The target is a putative quinol monooxygenase.

Target sequence: MVFLVITYVIKLEDKANFIVAANKYIDASRKETINLSFDYGQDKKDNEFVFVSRWTTDKAFFEHKKTPHFKEFAMTITPMLADNFVPHLIVGLR

Starting binder: MSEKKKEILEAFEEFVRILETTDDPDAYFEAEWDLMDKLEEFREDPDVTKDEILELRDHMRAIANRVKGKGAKNGAIKFFIQLFFPGVDDKLR

Co-folded model of the target and the binder:
Amino acid sequence: MVFLVITYVIKLEDKANFIVAANKYIDASRKETINLSFDYGQDKKDNEFVFVSRWTTDKAFFEHKKTPHFKEFAMTITPMLADNFVPHLIVGLR
Amino acid sequence: MSEKKKEILEAFEEFVRILETTDDPDAYFEAEWDLMDKLEEFREDPDVTKDEILELRDHMRAIANRVKGKGAKNGAIKFFIQLFFPGVDDKLR
């Protein structure tokens, strides 16, 4: 099992549109049998959104990246990004 | 360096070049998918050792380091490398 933690930094004017895109993407992702959980939240002080997801294996996440809903999300949010994002892929201990 | 590693590194350089030079999202995703397929085949090859996988990662990181000051595009490149080589902490190596 792997955890994926990503923080997205979003342009202030795009926050509402980002939330719409994120909800659609997460709803589709939760239907994949290889997805164990997928949630996100907004940081109180910043235009930062933290995504936390769990996947059966790292290979499972590779398969997820080939889905139409991943491609659509990535294309939608790229112009909304205000800064670099750094993913953390974490091996689950339990 | 094996022929498969050379192909992967060439595909990764092309992916990086496309990311730097094109506005066409389809070209970007097709290049990424091609690279993902090659990497998955390499990782699943029973003749490929753990040391060969780590060597490939180090070469890909060297390529990525040449791409400096690329906001969201730099994050995407680093994300790609981290997905194929999970659980390796650079500080401990």

All structures and binding effects described here are computed predictions, not measurements.

The first step swaps binder phenylalanine 29 to glutamine and glutamate 32 to valine, both in helix 2. Phe29 rests against target Lys71, Ala74 and Met75, while Glu32 forms a salt bridge with target Lys65. The variant underperforms the starting design in silico. It cannot be placed reliably, perhaps because it gives up both a nonpolar contact and a charge pair.

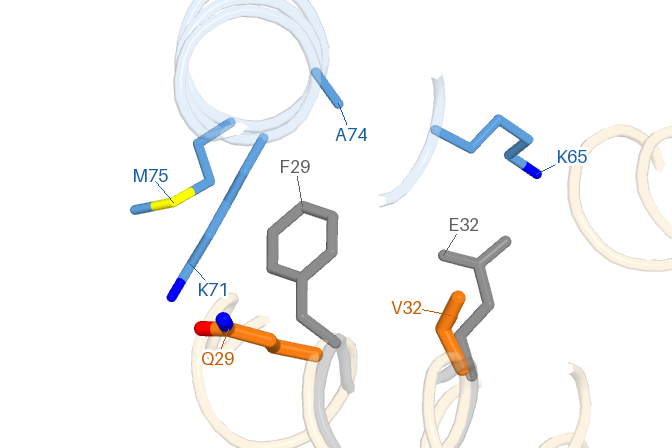
Phenylalanine 29 to glutamine and glutamate 32 to valine, with old side chains gray, new ones orange, and target Lys65, Lys71, Ala74 and Met75 blue. Here and below, any dashes link polar atoms that lie close in one sampled model; a bond that most other predictions lack is treated as absent in the text.

The next step changes binder phenylalanine 29 to aspartate and methionine 36, which touches target Phe62 and Lys66, to glutamine. The predicted effect is negative. No dependable pose emerges; polar groups may be poor substitutes for these hydrophobic side chains.

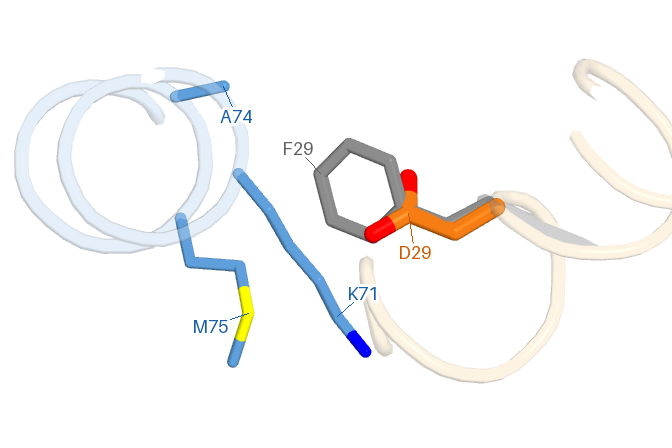
Phenylalanine 29 to aspartate, beside target Lys71, Ala74 and Met75.

In binder helix 4, phenylalanine 79 goes to isoleucine, glutamine 82 to asparagine and leucine 83 to isoleucine. On the target, Phe79 contacts Leu4, Phe61, Lys65 and Pro87, Gln82 grazes residues 87 to 89, and Leu83 meets Phe61, Phe62 and Lys65. This design comes out behind in the prediction. Its placement is uncertain, so contacts cannot explain the loss.

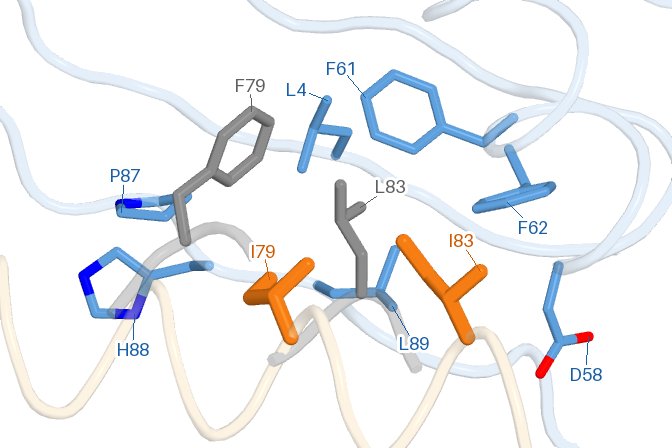
Leucine 83 and phenylalanine 79 to isoleucine, near target Leu4, Phe61, Phe62 and Pro87.

A single swap, binder phenylalanine 29 to alanine, removes the ring lying on target Lys71, Ala74 and Met75. The modelled interface deteriorates. No convincing pose remains, suggesting that the ring helps anchor helix 2.

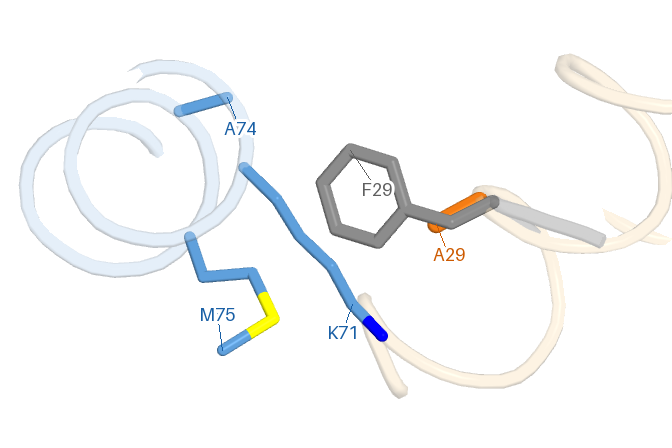
Phenylalanine 29 to alanine, with target Lys71, Ala74 and Met75.

Binder phenylalanine 29 to tyrosine is combined with glutamate 40 to glycine, arginine 43 to lysine and leucine 83 to glutamine. Glu40 and Arg43 pair with target Lys59 and Asp58, respectively. The combination underperforms in silico and has no reliable placement. Glycine may destabilize the helix, but no swap can be blamed alone.

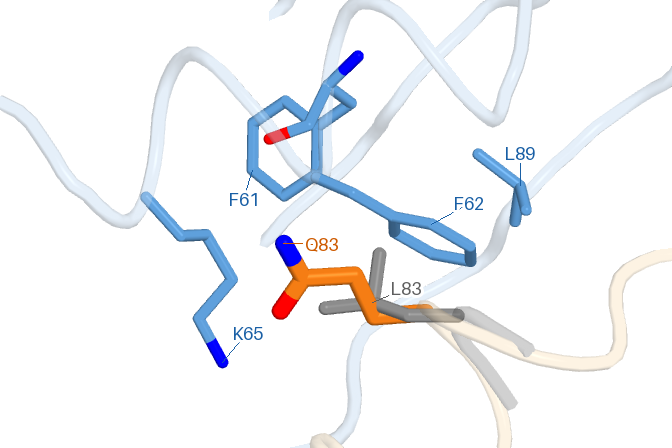
Leucine 83 to glutamine, near target Phe61, Phe62 and Lys65.

Still on the starting binder, glutamate 40 to valine removes the salt bridge to target Lys59. The modelled interface improves, making this the running best. Val40 touches both Lys59 and Phe62 of the target, so nonpolar contact seems worth more here than the charge pair.

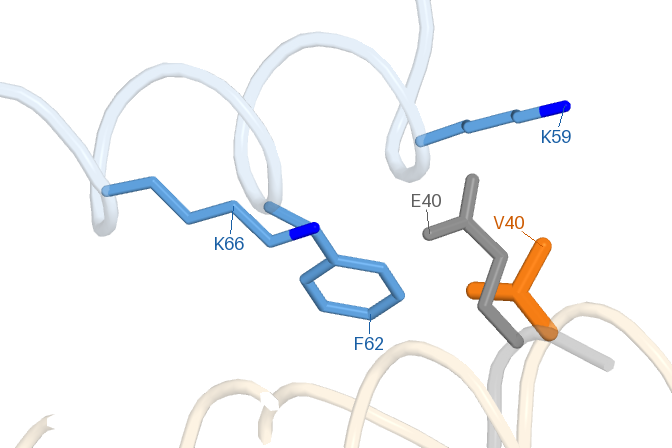
Glutamate 40 to valine, with target Lys59, Phe62 and Lys66.

Next, binder phenylalanine 29 goes to isoleucine, glutamate 32 to glutamine and phenylalanine 84, which leans on target Phe62, to tryptophan. The predicted effect is strongly negative. Without a trustworthy pose, the lost ring, lost charge and added bulk all remain possible causes.

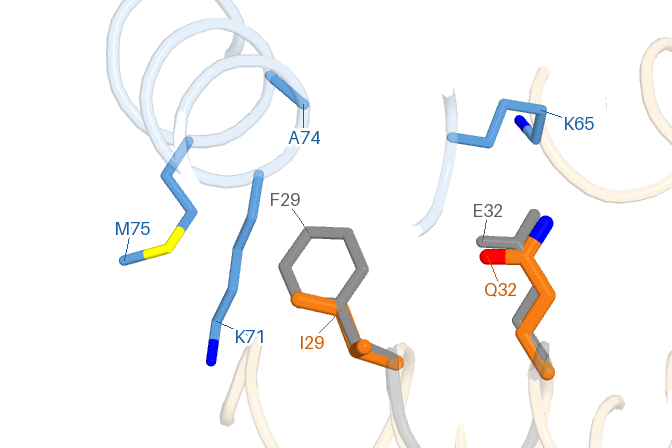
Phenylalanine 29 to isoleucine and glutamate 32 to glutamine, beside target Lys65, Lys71 and Met75.

Another step pairs binder phenylalanine 79 to methionine with glycine 87 to phenylalanine. In the running best, Phe79 touches target Ile6, Phe85 and Pro87, while Gly87 has no lasting partner. The prediction is essentially unchanged, and neither swap is kept. Met79 retains only target Pro87, whereas Phe87 reaches target Val2, Asp58 and Leu89, so a loss and a gain may cancel.

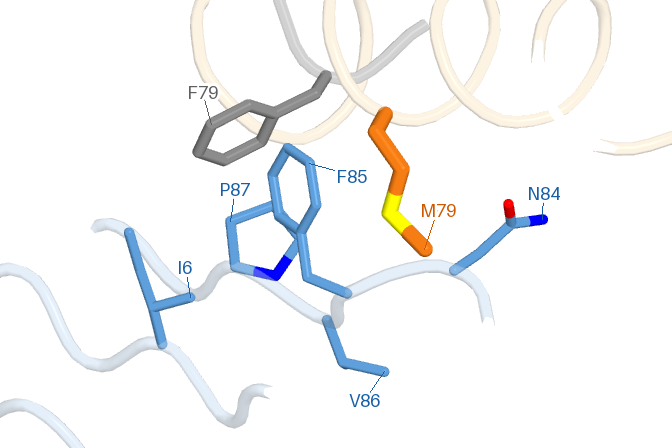
Phenylalanine 79 to methionine, near target Ile6, Phe85 and Pro87.

Along binder helix 2, aspartate 26 goes to tyrosine, glutamate 32 to arginine, aspartate 37 to leucine and arginine 43 to histidine. The originals form salt bridges with target Lys71, Lys65, Lys66 and Asp58, respectively. The variant comes out far behind in the prediction. It finds no clear pose, plausibly because its charges no longer complement this lysine-rich surface.

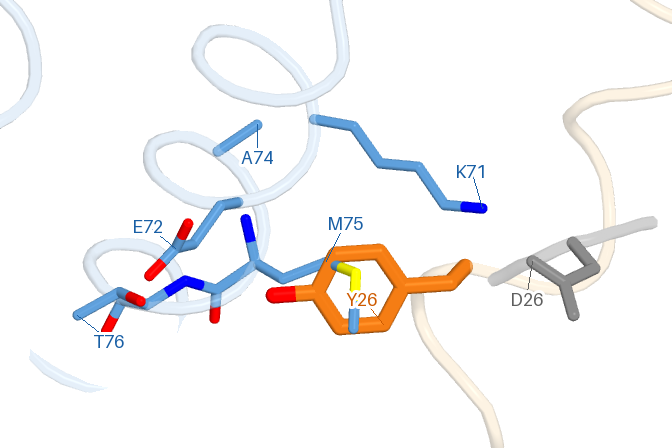
Aspartate 26 to tyrosine, with target Lys71, Glu72 and Met75.

The following step swaps binder tryptophan 33 to aspartate, leucine 39 to tyrosine and glycine 87 to phenylalanine. Of these, only Trp33 has a steady partner, target Lys66. The design greatly outperforms the running best in silico and replaces it. In a shifted pose, Asp33 keeps that contact and pairs with target Lys71, Tyr39 meets target Phe62, and Phe87 covers target Asp58, Phe61, Phe62 and Leu89. Binder Asp26 loses its salt bridge, and binder Phe79 moves onto target Tyr8 and Phe70. Fuller coverage of the aromatic patch probably helps, though the credit belongs to the set.

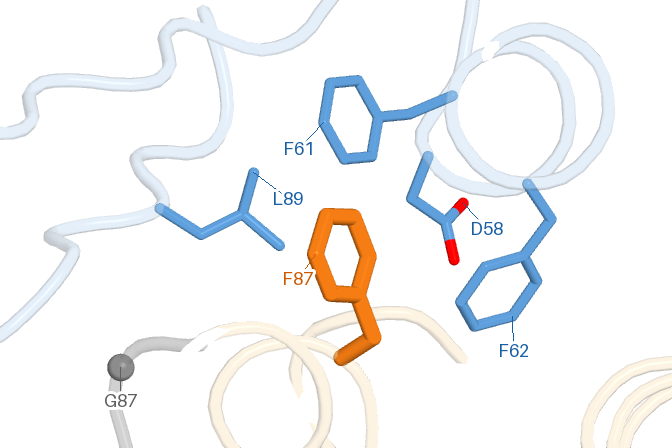
Glycine 87 to phenylalanine, beside target Asp58, Phe61, Phe62 and Leu89.

Binder leucine 83 to isoleucine alters a residue now seated against target Phe61, Lys65, Phe70 and Pro87. The predicted effect is negative. The pose moves, Ile83 only brushes the target, and binder Phe79 leaves target Tyr8 and Phe70. Branching nearer the backbone apparently fits less well, despite similar hydrophobicity.

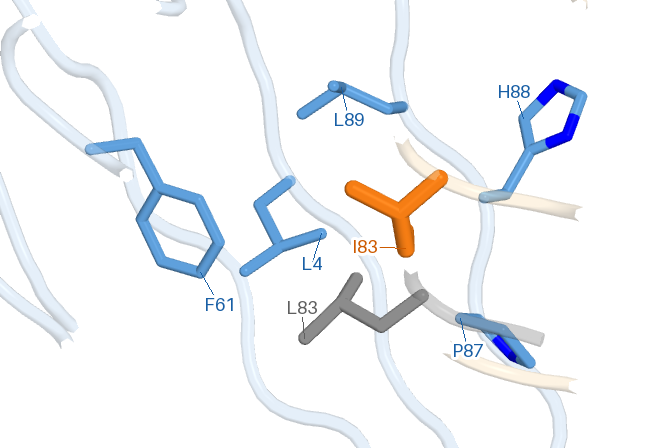
Leucine 83 to isoleucine, with target Leu4, Phe61, Pro87 and Leu89.

Binder phenylalanine 29 to tyrosine, now alone, adds a hydroxyl to the ring on target Lys71, Ala74 and Met75. The modelled interface deteriorates sharply. Tyr29 still touches Lys71 and hydrogen-bonds to its backbone, but loses the other two partners. Accommodating the hydroxyl may pull the ring off its nonpolar seat.

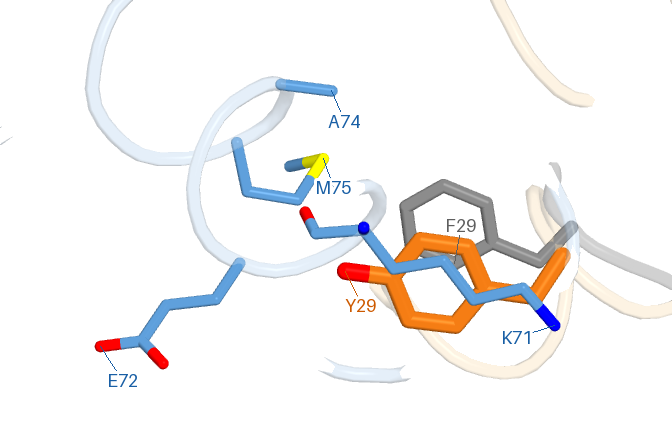
Phenylalanine 29 to tyrosine, near target Lys71, Ala74 and Met75.

Binder methionine 36 to aspartate comes with alanine 76 to leucine. Met36 lies against target Phe62, Lys65 and Lys66, and Ala76 just reaches target Thr78. The pair comes out ahead in the prediction and is carried forward. Asp36 keeps target Phe62 and forms a salt bridge with Lys65, while Leu76 settles on target Met75 and Thr78. Either gain could outweigh the salt bridge that binder Asp33 loses.

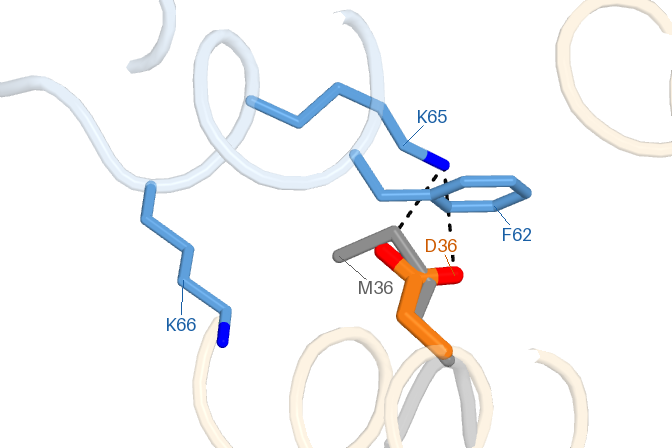
Methionine 36 to aspartate, with target Phe62, Lys65 and Lys66.

Next come binder glutamate 32 to phenylalanine, aspartate 36 to methionine and phenylalanine 87 to tyrosine. Both acids pair with target Lys65, and Phe87 covers the patch around target Phe61. In silico, the variant underperforms by a wide margin. Both salt bridges vanish and Tyr87 holds no stable contact, so lost charge pairing and a poorly tolerated hydroxyl may each contribute.

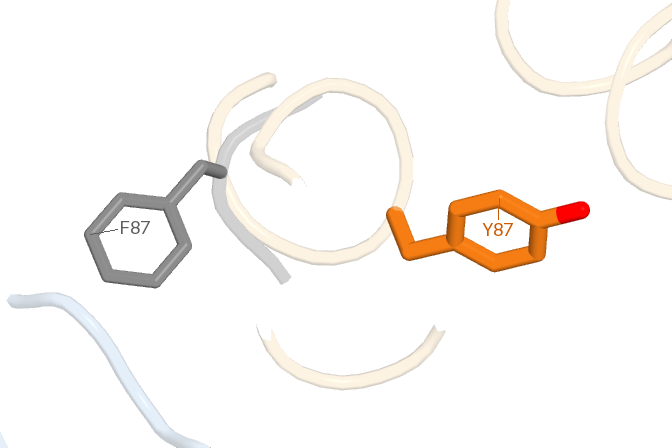
Phenylalanine 87 to tyrosine, with no target residue near enough to draw.

A further step changes binder phenylalanine 29 to valine, glutamate 44 to tryptophan, glutamine 82 to lysine and leucine 92 to alanine. On the target, Phe29 occupies its usual patch, Glu44 skims Lys59, Gln82 touches Phe85, and Leu92 meets Asp58 and Leu89. The predicted effect is strongly negative. Trp44 gains target Asp58, Lys59 and Phe62, but Val29 misses target Ala74, Ala92 disengages and binder Arg43 loses its salt bridge. These losses likely outweigh the gain.

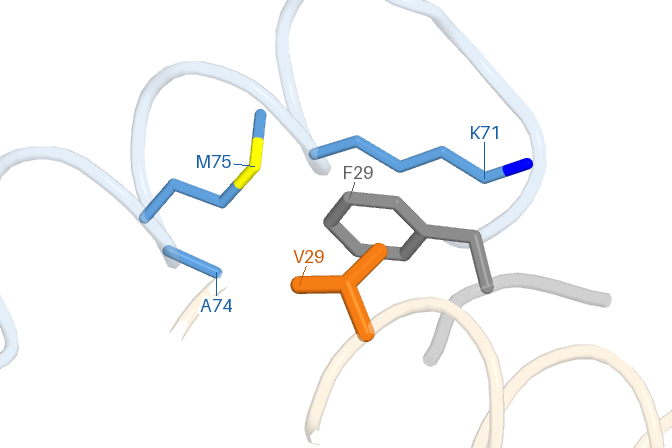
Phenylalanine 29 to valine, beside target Lys71, Ala74 and Met75.

Binder lysine 78 goes to asparagine, while histidine 59, proline 86 and aspartate 90 each go to alanine. Lys78 hydrogen-bonds to target Asn84 and Pro86 touches target Pro87; the others lack steady partners. The modelled interface improves, and all four swaps are kept. Asn78 hydrogen-bonds to the backbone of target Phe85, Ala90 meets target Leu89, and binder Asn74 and Arg93 gain hydrogen bonds. Removing proline may also steady helix 4, though these effects cannot be separated.

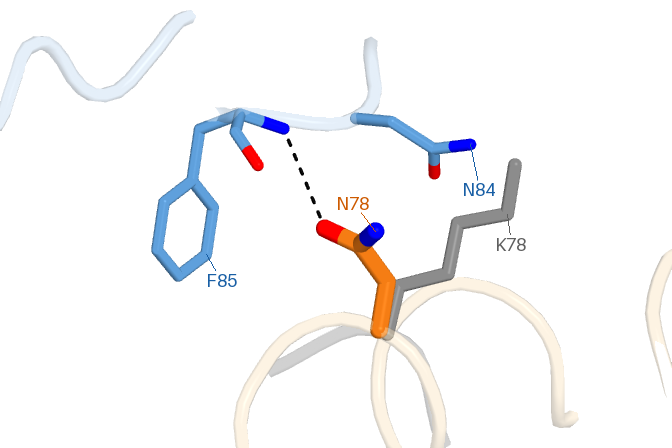
Lysine 78 to asparagine, with target Asn84 and Phe85.

Binder glycine 75 to alanine adds a methyl where helix 4 lightly touches target Thr78 and Leu81. The variant comes out behind in the prediction. Ala75 rests on Thr78, but binder Asn74 and Asn78 lose contacts with target Asn84, suggesting that even a methyl nudges the helix away.

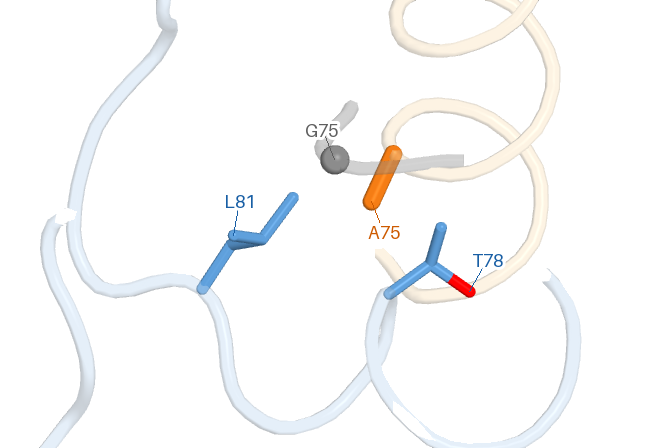
Glycine 75 to alanine, near target Thr78 and Leu81.

The overall best, far ahead of the start in the prediction and with a confidently modelled interface, carries Asp33, Asp36, Tyr39, Val40, Ala59, Leu76, Asn78, Ala86, Phe87 and Ala90.

Final binder: MSEKKKEILEAFEEFVRILETTDDPDAYFEAEDDLDDKYVEFREDPDVTKDEILELRDAMRAIANRVKGKGAKNGLINFFIQLFFAFVDAKLR

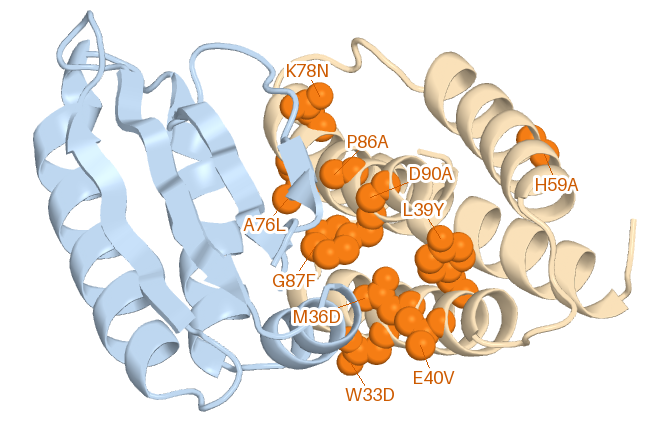
The final complex, with the target pale blue, the binder pale orange and side chains that differ from the start as orange spheres.

The predictions favor two binder helices with closely fitted nonpolar side chains. Single swaps support phenylalanine at 29 against target Lys71 and Met75, leucine at 83 against target Phe61 and Phe70, valine at 40 beside target Phe62, and glycine at 75. Contacts and grouped swaps suggest phenylalanine at 79 and 87, tyrosine at 39 and leucine at 76.

Around this core, the favored design places acids at 32, 36 and 37 opposite target Lys65 and Lys66, arginine at 43 opposite target Asp58, and asparagines at 74 and 78 along the target loop bearing Asn84 and Phe85. The predictions disfavor shrinking or hydroxylating binder Phe29, isoleucine at 83, added bulk at 75 and, on grouped evidence, stripping the complementary charges from helix 2.